# Mutations in a minibinder against a bacterial DUF2461 protein

## The starting interface

The target was a bacterial DUF2461 family protein, possibly a single domain of it.

Target sequence: DLKKLRQEIDYNFADFQKIIQHKNFRAVYGDLDLSAELSLSRAPKGYEEDNPAIKYIKLKSFIATHTIADSTLTDKSLVKQITQSFKALHPL

Starting binder, 70 residues: PLIIRAHILPGGEVEVVFEDDDGEIVARPPPLREIDERFLRFLEELSESAEGMTPEEFRERLRRLARRFQ

Predicted starting complex, target first:
């Protein structure tokens, strides 16, 4: 239910932002996927375009992506990178 | 490449999938709050099997291992 998720982001934006902007999260994922096909073109009902969290409130899906290069798949650091990916998600 | 994609669900739960570059799901690890010795053993087996593999061989190995942990 997107309504509940949007309300939580709006009310708790500082806490949400701490997680998404933490250096571990940014190093692994960058940001959430903000591509146009995952976003509404206009703010949903009940929200204004100038809301500080609007780019996340417009999301239809909340997705973070970590791409591990083919060169890393055959390297001993692979398990470390996978573990770092999960640790970055844990505060959510 | 191997893609780790996290879906943040209503209610705050996070679902993670491993995908290939075509977007096909290679594996579904356990939910984050349920990660334990079983998942760590899965990762160790994966790491041990990775030496000397082509990336395509690795992804096929991951598919086989993932079926064993579902």
């Amino acid at each position: 239910d997107l309504k509940k998720l949007r309300q939580e982001i709006d009310y708790n934006f500082a806490d949400f932002q701490k997680i998404i902007q933490h250096k571990n999260f940014r190093a692994v994922y960058g940001d959430l996927d903000l591509s146009a096909e995952l976003s509404l073109s206009r703010a949903p009902k009940g929200y204004e375009e100038d809301n500080p969290a609007i780019k996340y409130i417009k999301l239809k899906s909340f997705i973070a992506t970590h791409t591990i290069a083919d060169s890393t798949l055959t390297d001993k650091s692979l398990v470390k990178q996978i573990t770092q990916s999960f640790k970055a998600l844990h505060p959510l | 490449p191997l893609i780790i994609r996290a879906h943040i669900l209503p209610g705050g739960e996070v679902e993670v999938v491993f995908e290939d570059d075509d977007g096909e799901i290679v594996a579904r690890p356990p939910p984050l709050r349920e990660i334990d010795e079983r998942f760590l053993r899965f990762l160790e087996e994966l790491s041990e099997s990775a030496e000397g593999m082509t990336p395509e061989e690795f992804r096929e190995r991951l598919r086989r291992l993932a079926r064993r942990f579902q």

The binder's first strand paired with a target strand, binder Leu2, Ile4, Ala6 and Ile8 making backbone hydrogen bonds to target Ile68, His66, Ala64 and Phe62, respectively. Its second strand, the following loop and its first helix gathered around the target helix bearing Ile82, Phe86 and Leu89. Its second helix lay against target Asp70, Leu73 and Leu78.

All structures and binding outcomes here were computed, and none was measured. Each mutant was built on and compared with the baseline, the best design up to that point. Mutations always refer to the binder.

## The paired strands and flanking helices

Arg5Lys changed a first-strand residue that rested on target Ile63 and hydrogen-bonded to Thr65. The mutation was predicted to be neutral and was not kept. Lysine retained the Ile63 contact without the hydrogen bond, suggesting that this bond contributed little.

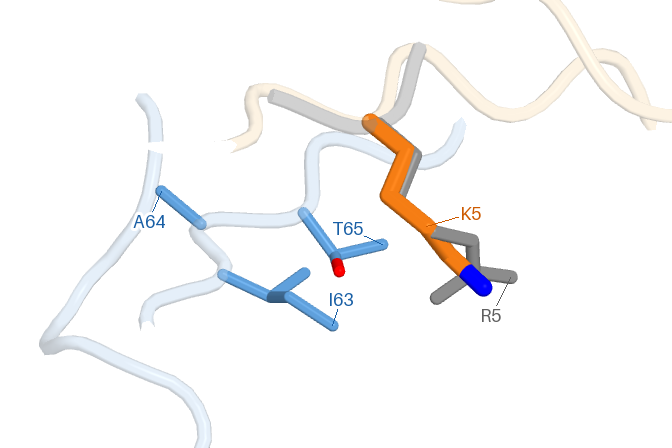
Arg5Lys beside target Ile63, Ala64 and Thr65, with the old side chain in gray, the new one in orange and target residues in blue. The close-ups each come from a single predicted structure, whose polar contacts are dashed; the discussion ignores those that don't recur across predictions.

Asp36Glu+Arg59Lys altered both helices. Asp36 had no consistent target contact, while Arg59 formed a salt bridge with target Asp70. This mutant was predicted to bind more tightly and became the baseline. Glu36 lay against target Phe86 and hydrogen-bonded to His90, plausibly thanks to its extra methylene. Lys59 preserved the salt bridge and added contact with target Leu73, so either mutation could have contributed.

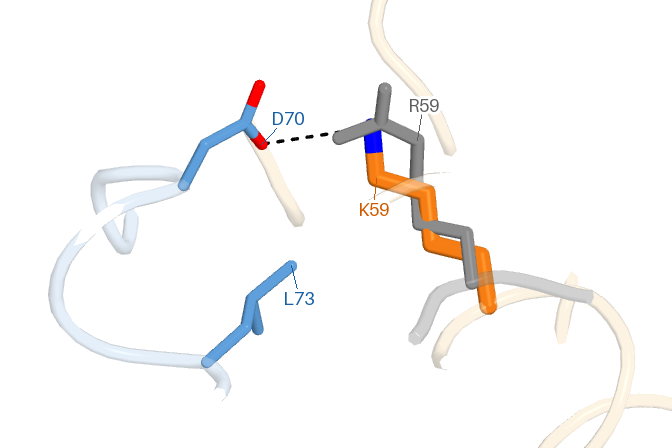
Arg59Lys with target Asp70 and Leu73.

Leu2Val+Ile3Val shortened two first-strand residues. Leu2 paired with target Ile68 and touched Leu73, whereas Ile3 only grazed Thr65, His66 and Thr67. Weaker binding was predicted, and the pair was dropped. Val2 kept the leucine's contacts and Val3 met target Thr67, but binder residues 8, 10 and 11 lost contacts, perhaps because the strand's far end shifted.

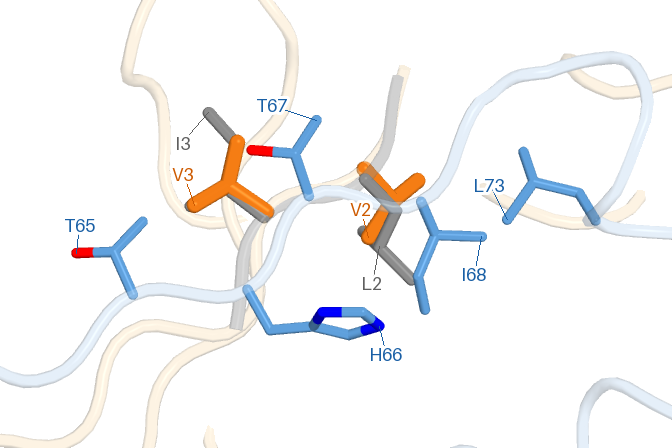
Leu2Val+Ile3Val along target Thr65 to Ile68, with Leu73.

## Around target Phe86, Leu89 and His90

Val14Glu placed a charge in the second strand, where valine had touched target Leu92. It was predicted to be deleterious and was rejected. Glu14 reached target Leu89 and hydrogen-bonded to His90, but both it and binder Ile8 lost Leu92. The new bond probably could not repay the cost of a carboxylate among nonpolar side chains.

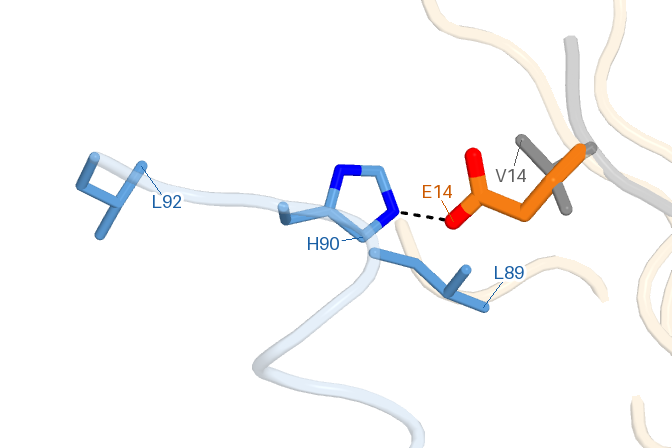
Val14Glu near target Leu89, His90 and Leu92.

Arg33Pro replaced a residue at the start of the first helix that made no lasting target contact. The mutant was predicted to bind more tightly and was adopted. Pro33 also stayed clear of the target, so contacts did not explain the gain. Proline often suits a helix's first turn and may have steadied the backbone.

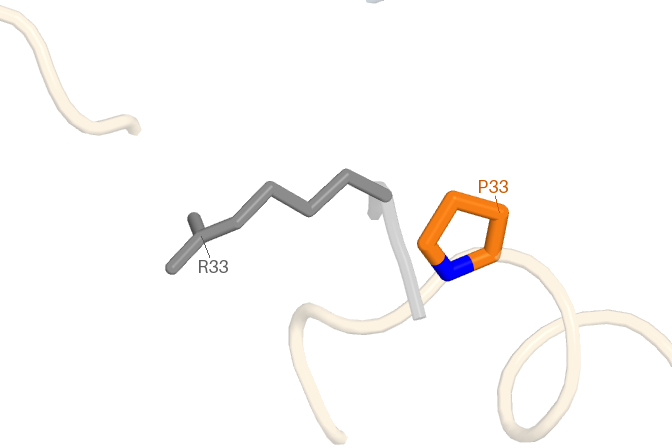
Arg33Pro, with no target residue close enough to draw.

Pro31Phe changed a nearby loop residue, likewise out of regular contact with the target. Tighter binding was predicted, and this mutant became the baseline. Phe31 settled against target Phe86, Leu89 and His90. Its large ring likely buried nonpolar and aromatic surface that proline could not reach.

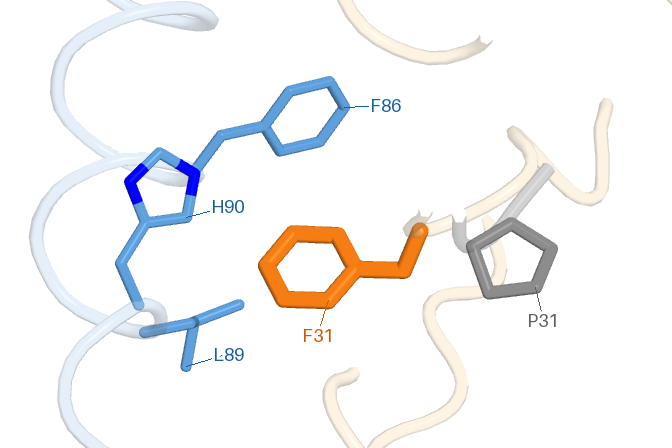
Pro31Phe with target Phe86, Leu89 and His90.

Val16Ile+Pro30Ile combined a second-strand position that skimmed target Phe86 and Leu89 with a loop position lacking stable target contact. The pair was predicted to be beneficial and was carried forward. Neither isoleucine gained a contact. Elsewhere, binder Pro10 met target Lys4, binder Gly11 made a backbone hydrogen bond to target Glu8, and binder Glu36 leaned on target His90, although binder Ile8 lost contacts. Any benefit was probably indirect and could not be assigned to one mutation.

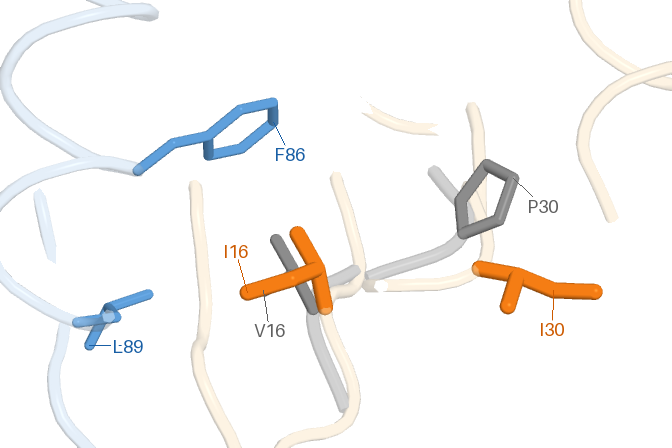
Val16Ile+Pro30Ile with target Phe86 and Leu89.

## The binder's strands and second helix

Phe18Ile+Pro55Val replaced a second-strand ring lying on target Ile82 and Phe86, and a second-helix proline touching target Asp70. The mutant was predicted to bind much more weakly and was discarded. Val55 still touched Asp70, but Ile18 no longer reached the target. Loss of the ring was the likelier cause, though it was not tested alone.

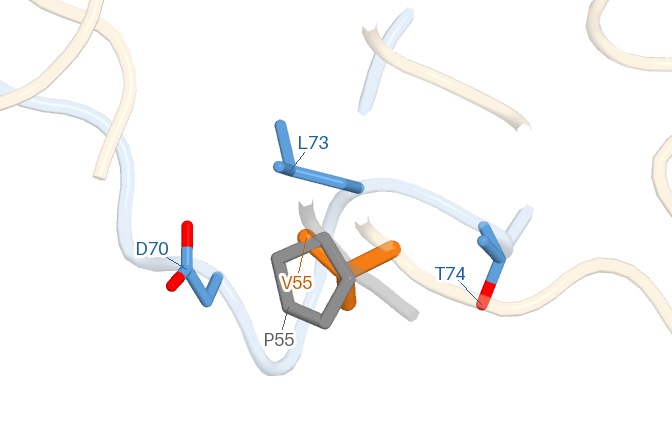
Pro55Val near target Asp70, Leu73 and Thr74.

Arg5Leu+Pro10Arg altered the first strand, where Arg5 touched and hydrogen-bonded to target Thr65, and Pro10 rested against target Asp1 and Lys4. This combination was predicted to be strongly deleterious, leaving the baseline unchanged. Leu5 contacted target Ile63 and Thr65, while Arg10 brought positive charge close to Lys4. Since Arg5Lys had shed the hydrogen bond without penalty, repulsion at position 10 seemed the more plausible explanation.

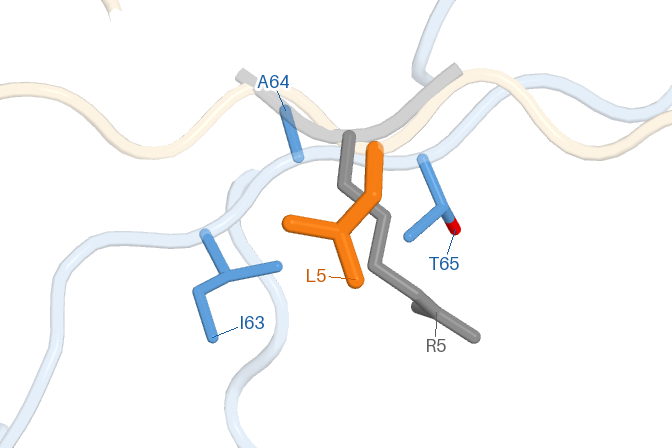
Arg5Leu beside target Ile63, Ala64 and Thr65.

Ala6Ile+Phe18Lys changed both strands. Ala6 paired with target Ala64 and touched Leu89, and Phe18 covered target Ile82 and Phe86. Far weaker binding was predicted, and the mutant was set aside. Its placement on the target was too uncertain to assign contacts. Crowding at position 6 or a charge replacing the ring at 18 could each have disturbed the fit.

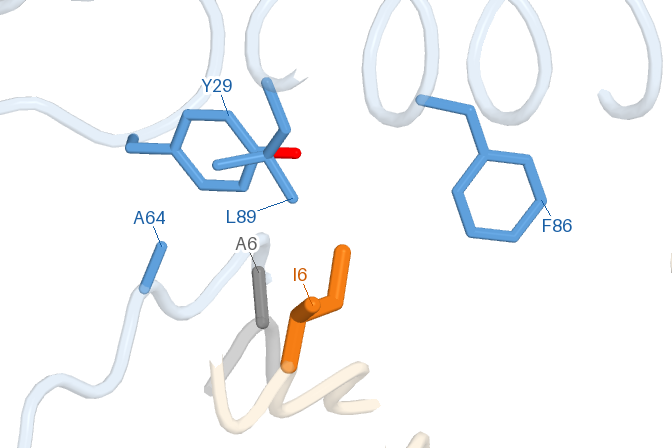
Ala6Ile with target Tyr29, Ala64, Phe86 and Leu89.

Ala66Met enlarged a second-helix residue that had no persistent target contact. It was predicted to weaken binding and was not retained. Met66 also remained off the interface, while binder Pro10 and Gly11 lost target Lys4 and Glu8. The contacts offered no direct explanation.

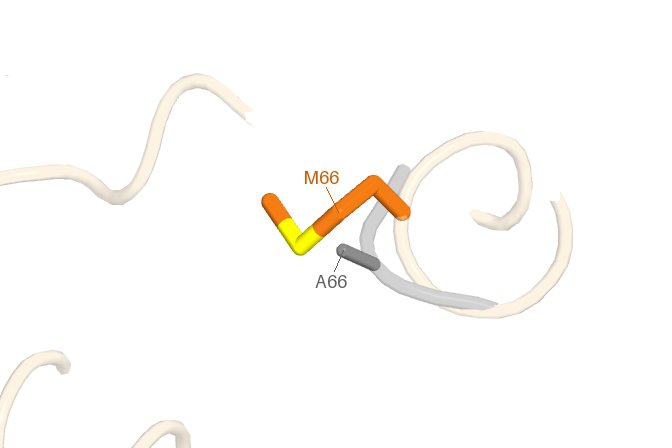
Ala66Met, with no target residue near enough to show.

Ala6Leu+Val14Thr again changed the alanine by target Ala64 and Leu89, together with the valine on target Leu92. The mutant was predicted to bind far more weakly and was rejected. Leu6 kept its backbone pairing and Leu89 contact, and additionally reached target Tyr29 and Phe86. Thr14 only brushed Leu89, and both it and binder Ile8 lost Leu92. The leucine may have wedged the surfaces apart, or polarity at 14 may have been costly, as with Val14Glu.

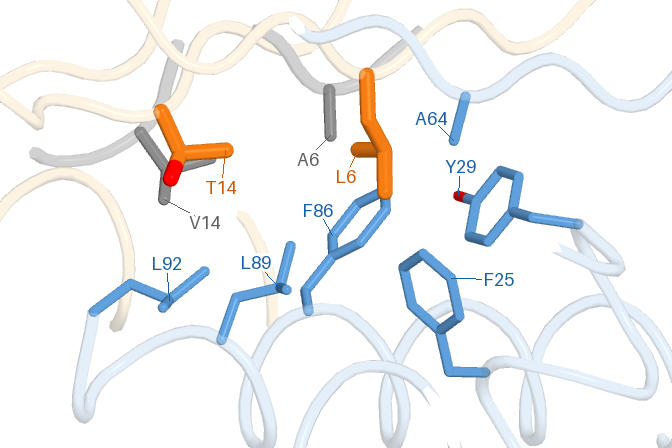
Ala6Leu+Val14Thr among target Phe25, Tyr29, Ala64, Phe86, Leu89 and Leu92.

## The binder's first helix and amino terminus

Leu9Asp+Glu36Phe replaced a first-strand leucine that grazed target Leu5, and the glutamate that touched target Phe86 and hydrogen-bonded to His90. A large drop in binding was predicted, so the baseline stood. Asp9 made no regular contact. Phe36 met target Ile82 and Phe86 but lost His90, and binder Phe18 lost Phe86. The new ring may have competed with Phe18, although Asp9 could also have contributed.

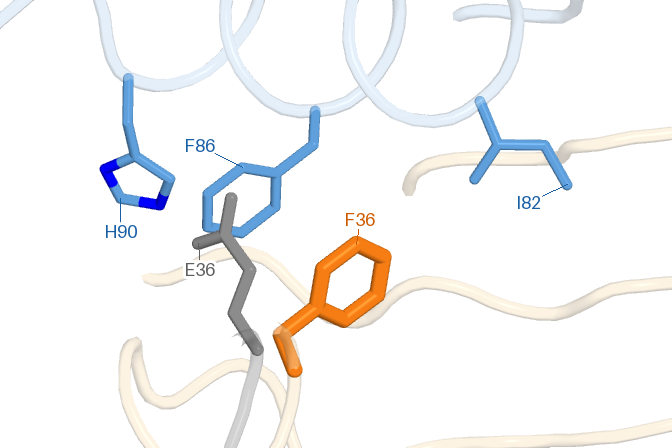
Glu36Phe with target Ile82, Phe86 and His90.

Glu36Arg, made alone, reversed the charge of the same residue beside target Phe86 and His90. It was predicted to be strongly deleterious and was dropped. Arg36 kept Phe86 but lost His90, as did binder Phe31. Together with the earlier variants, this suggested that His90 favored a hydrogen-bond acceptor long enough to reach it.

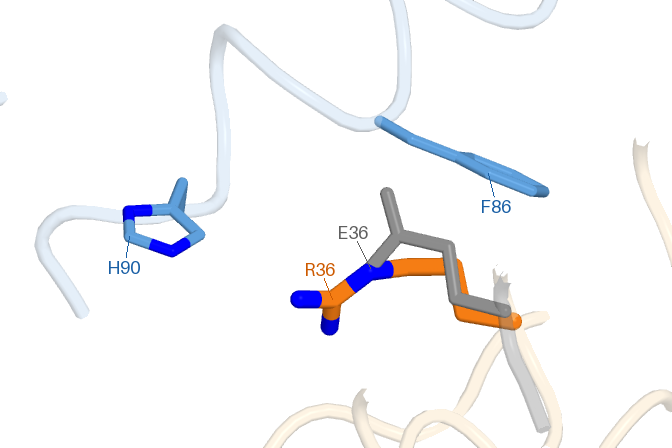
Glu36Arg with target Phe86 and His90.

Pro1Leu+Ser47Ala changed the terminal proline on target Thr67 and a first-helix serine at the fringe of target Asp75, Lys76 and Val79. The pair was predicted to bind much more weakly and was not adopted. Leu1 kept Thr67 and gained a backbone hydrogen bond to target Asp70, while Ala47 just skimmed Val79. However, binder Asp21 approached the like-charged Asp70, and binder Phe31 lost target Leu89. These shifts may have outweighed the new bond.

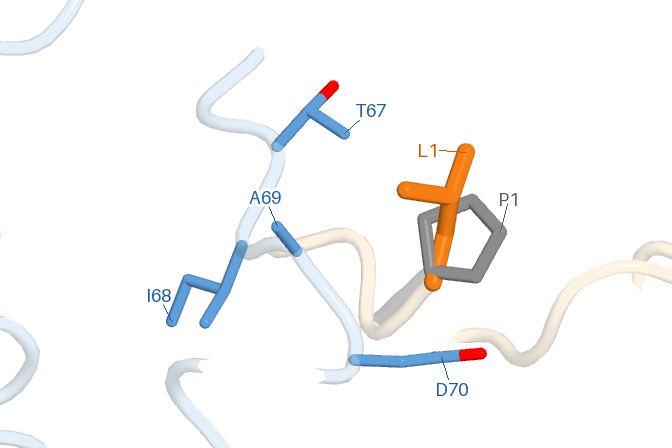
Pro1Leu beside target Thr67, Ile68, Ala69 and Asp70.

Glu44Tyr introduced a ring into the first helix, where glutamate had made only slight contact with target Val79. The prediction was for much weaker binding, and the mutation was discarded. Tyr44 contacted Val79 more fully, but binder Pro10, Gly11 and Glu36 lost packing or bonding with target Lys4, Glu8 and His90, respectively. The added bulk may have tilted the binder.

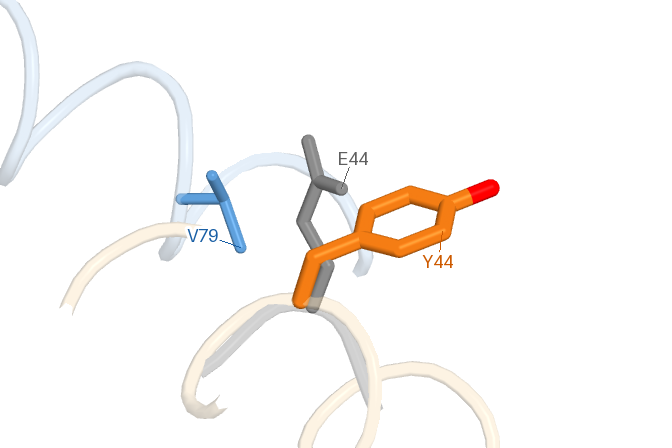
Glu44Tyr with target Val79.

## The resulting complex

The best design carried Val16Ile+Pro30Ile+Pro31Phe+Arg33Pro+Asp36Glu+Arg59Lys. It was predicted to bind far more tightly than the starting design, with a confidently modelled interface.

Final binder: PLIIRAHILPGGEVEIVFEDDDGEIVARPIFLPEIEERFLRFLEELSESAEGMTPEEFKERLRRLARRFQ

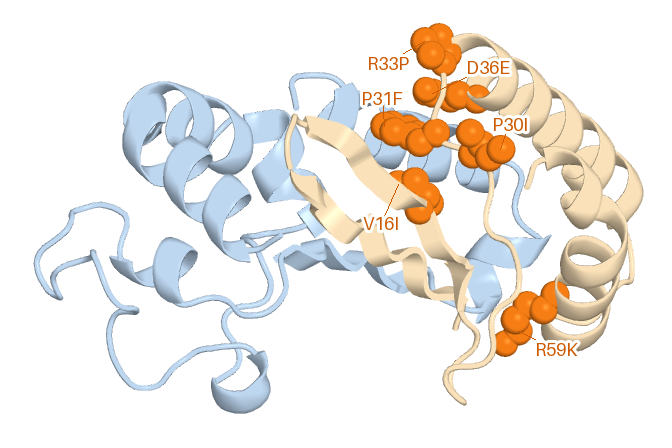
The final complex, with the target in pale blue, the binder in pale orange and side chains differing from the start as orange spheres.

## What the target favors in a binder

The predictions favored backbone pairing of binder positions 2, 4, 6 and 8 with the target strand, alongside nonpolar cover for target Ile82, Phe86, Leu89 and Leu92. The clearest single-mutation evidence supported an aromatic ring at binder position 31, glutamate at 36 facing target His90, nonpolar valine at 14, and proline at 33, away from the interface. Paired mutants suggested keeping alanine at 6 and phenylalanine at 18. Lysine or arginine at 59 could bridge to target Asp70, and either served at 5.

The predictions argued against arginine at binder position 36, glutamate at 14, tyrosine at 44 and methionine at 66. Less directly, they disfavored bulk at 6, positive charge near target Lys4 and extra negative charge near target Asp70. A new local contact often failed to improve predicted binding when established contacts were lost elsewhere.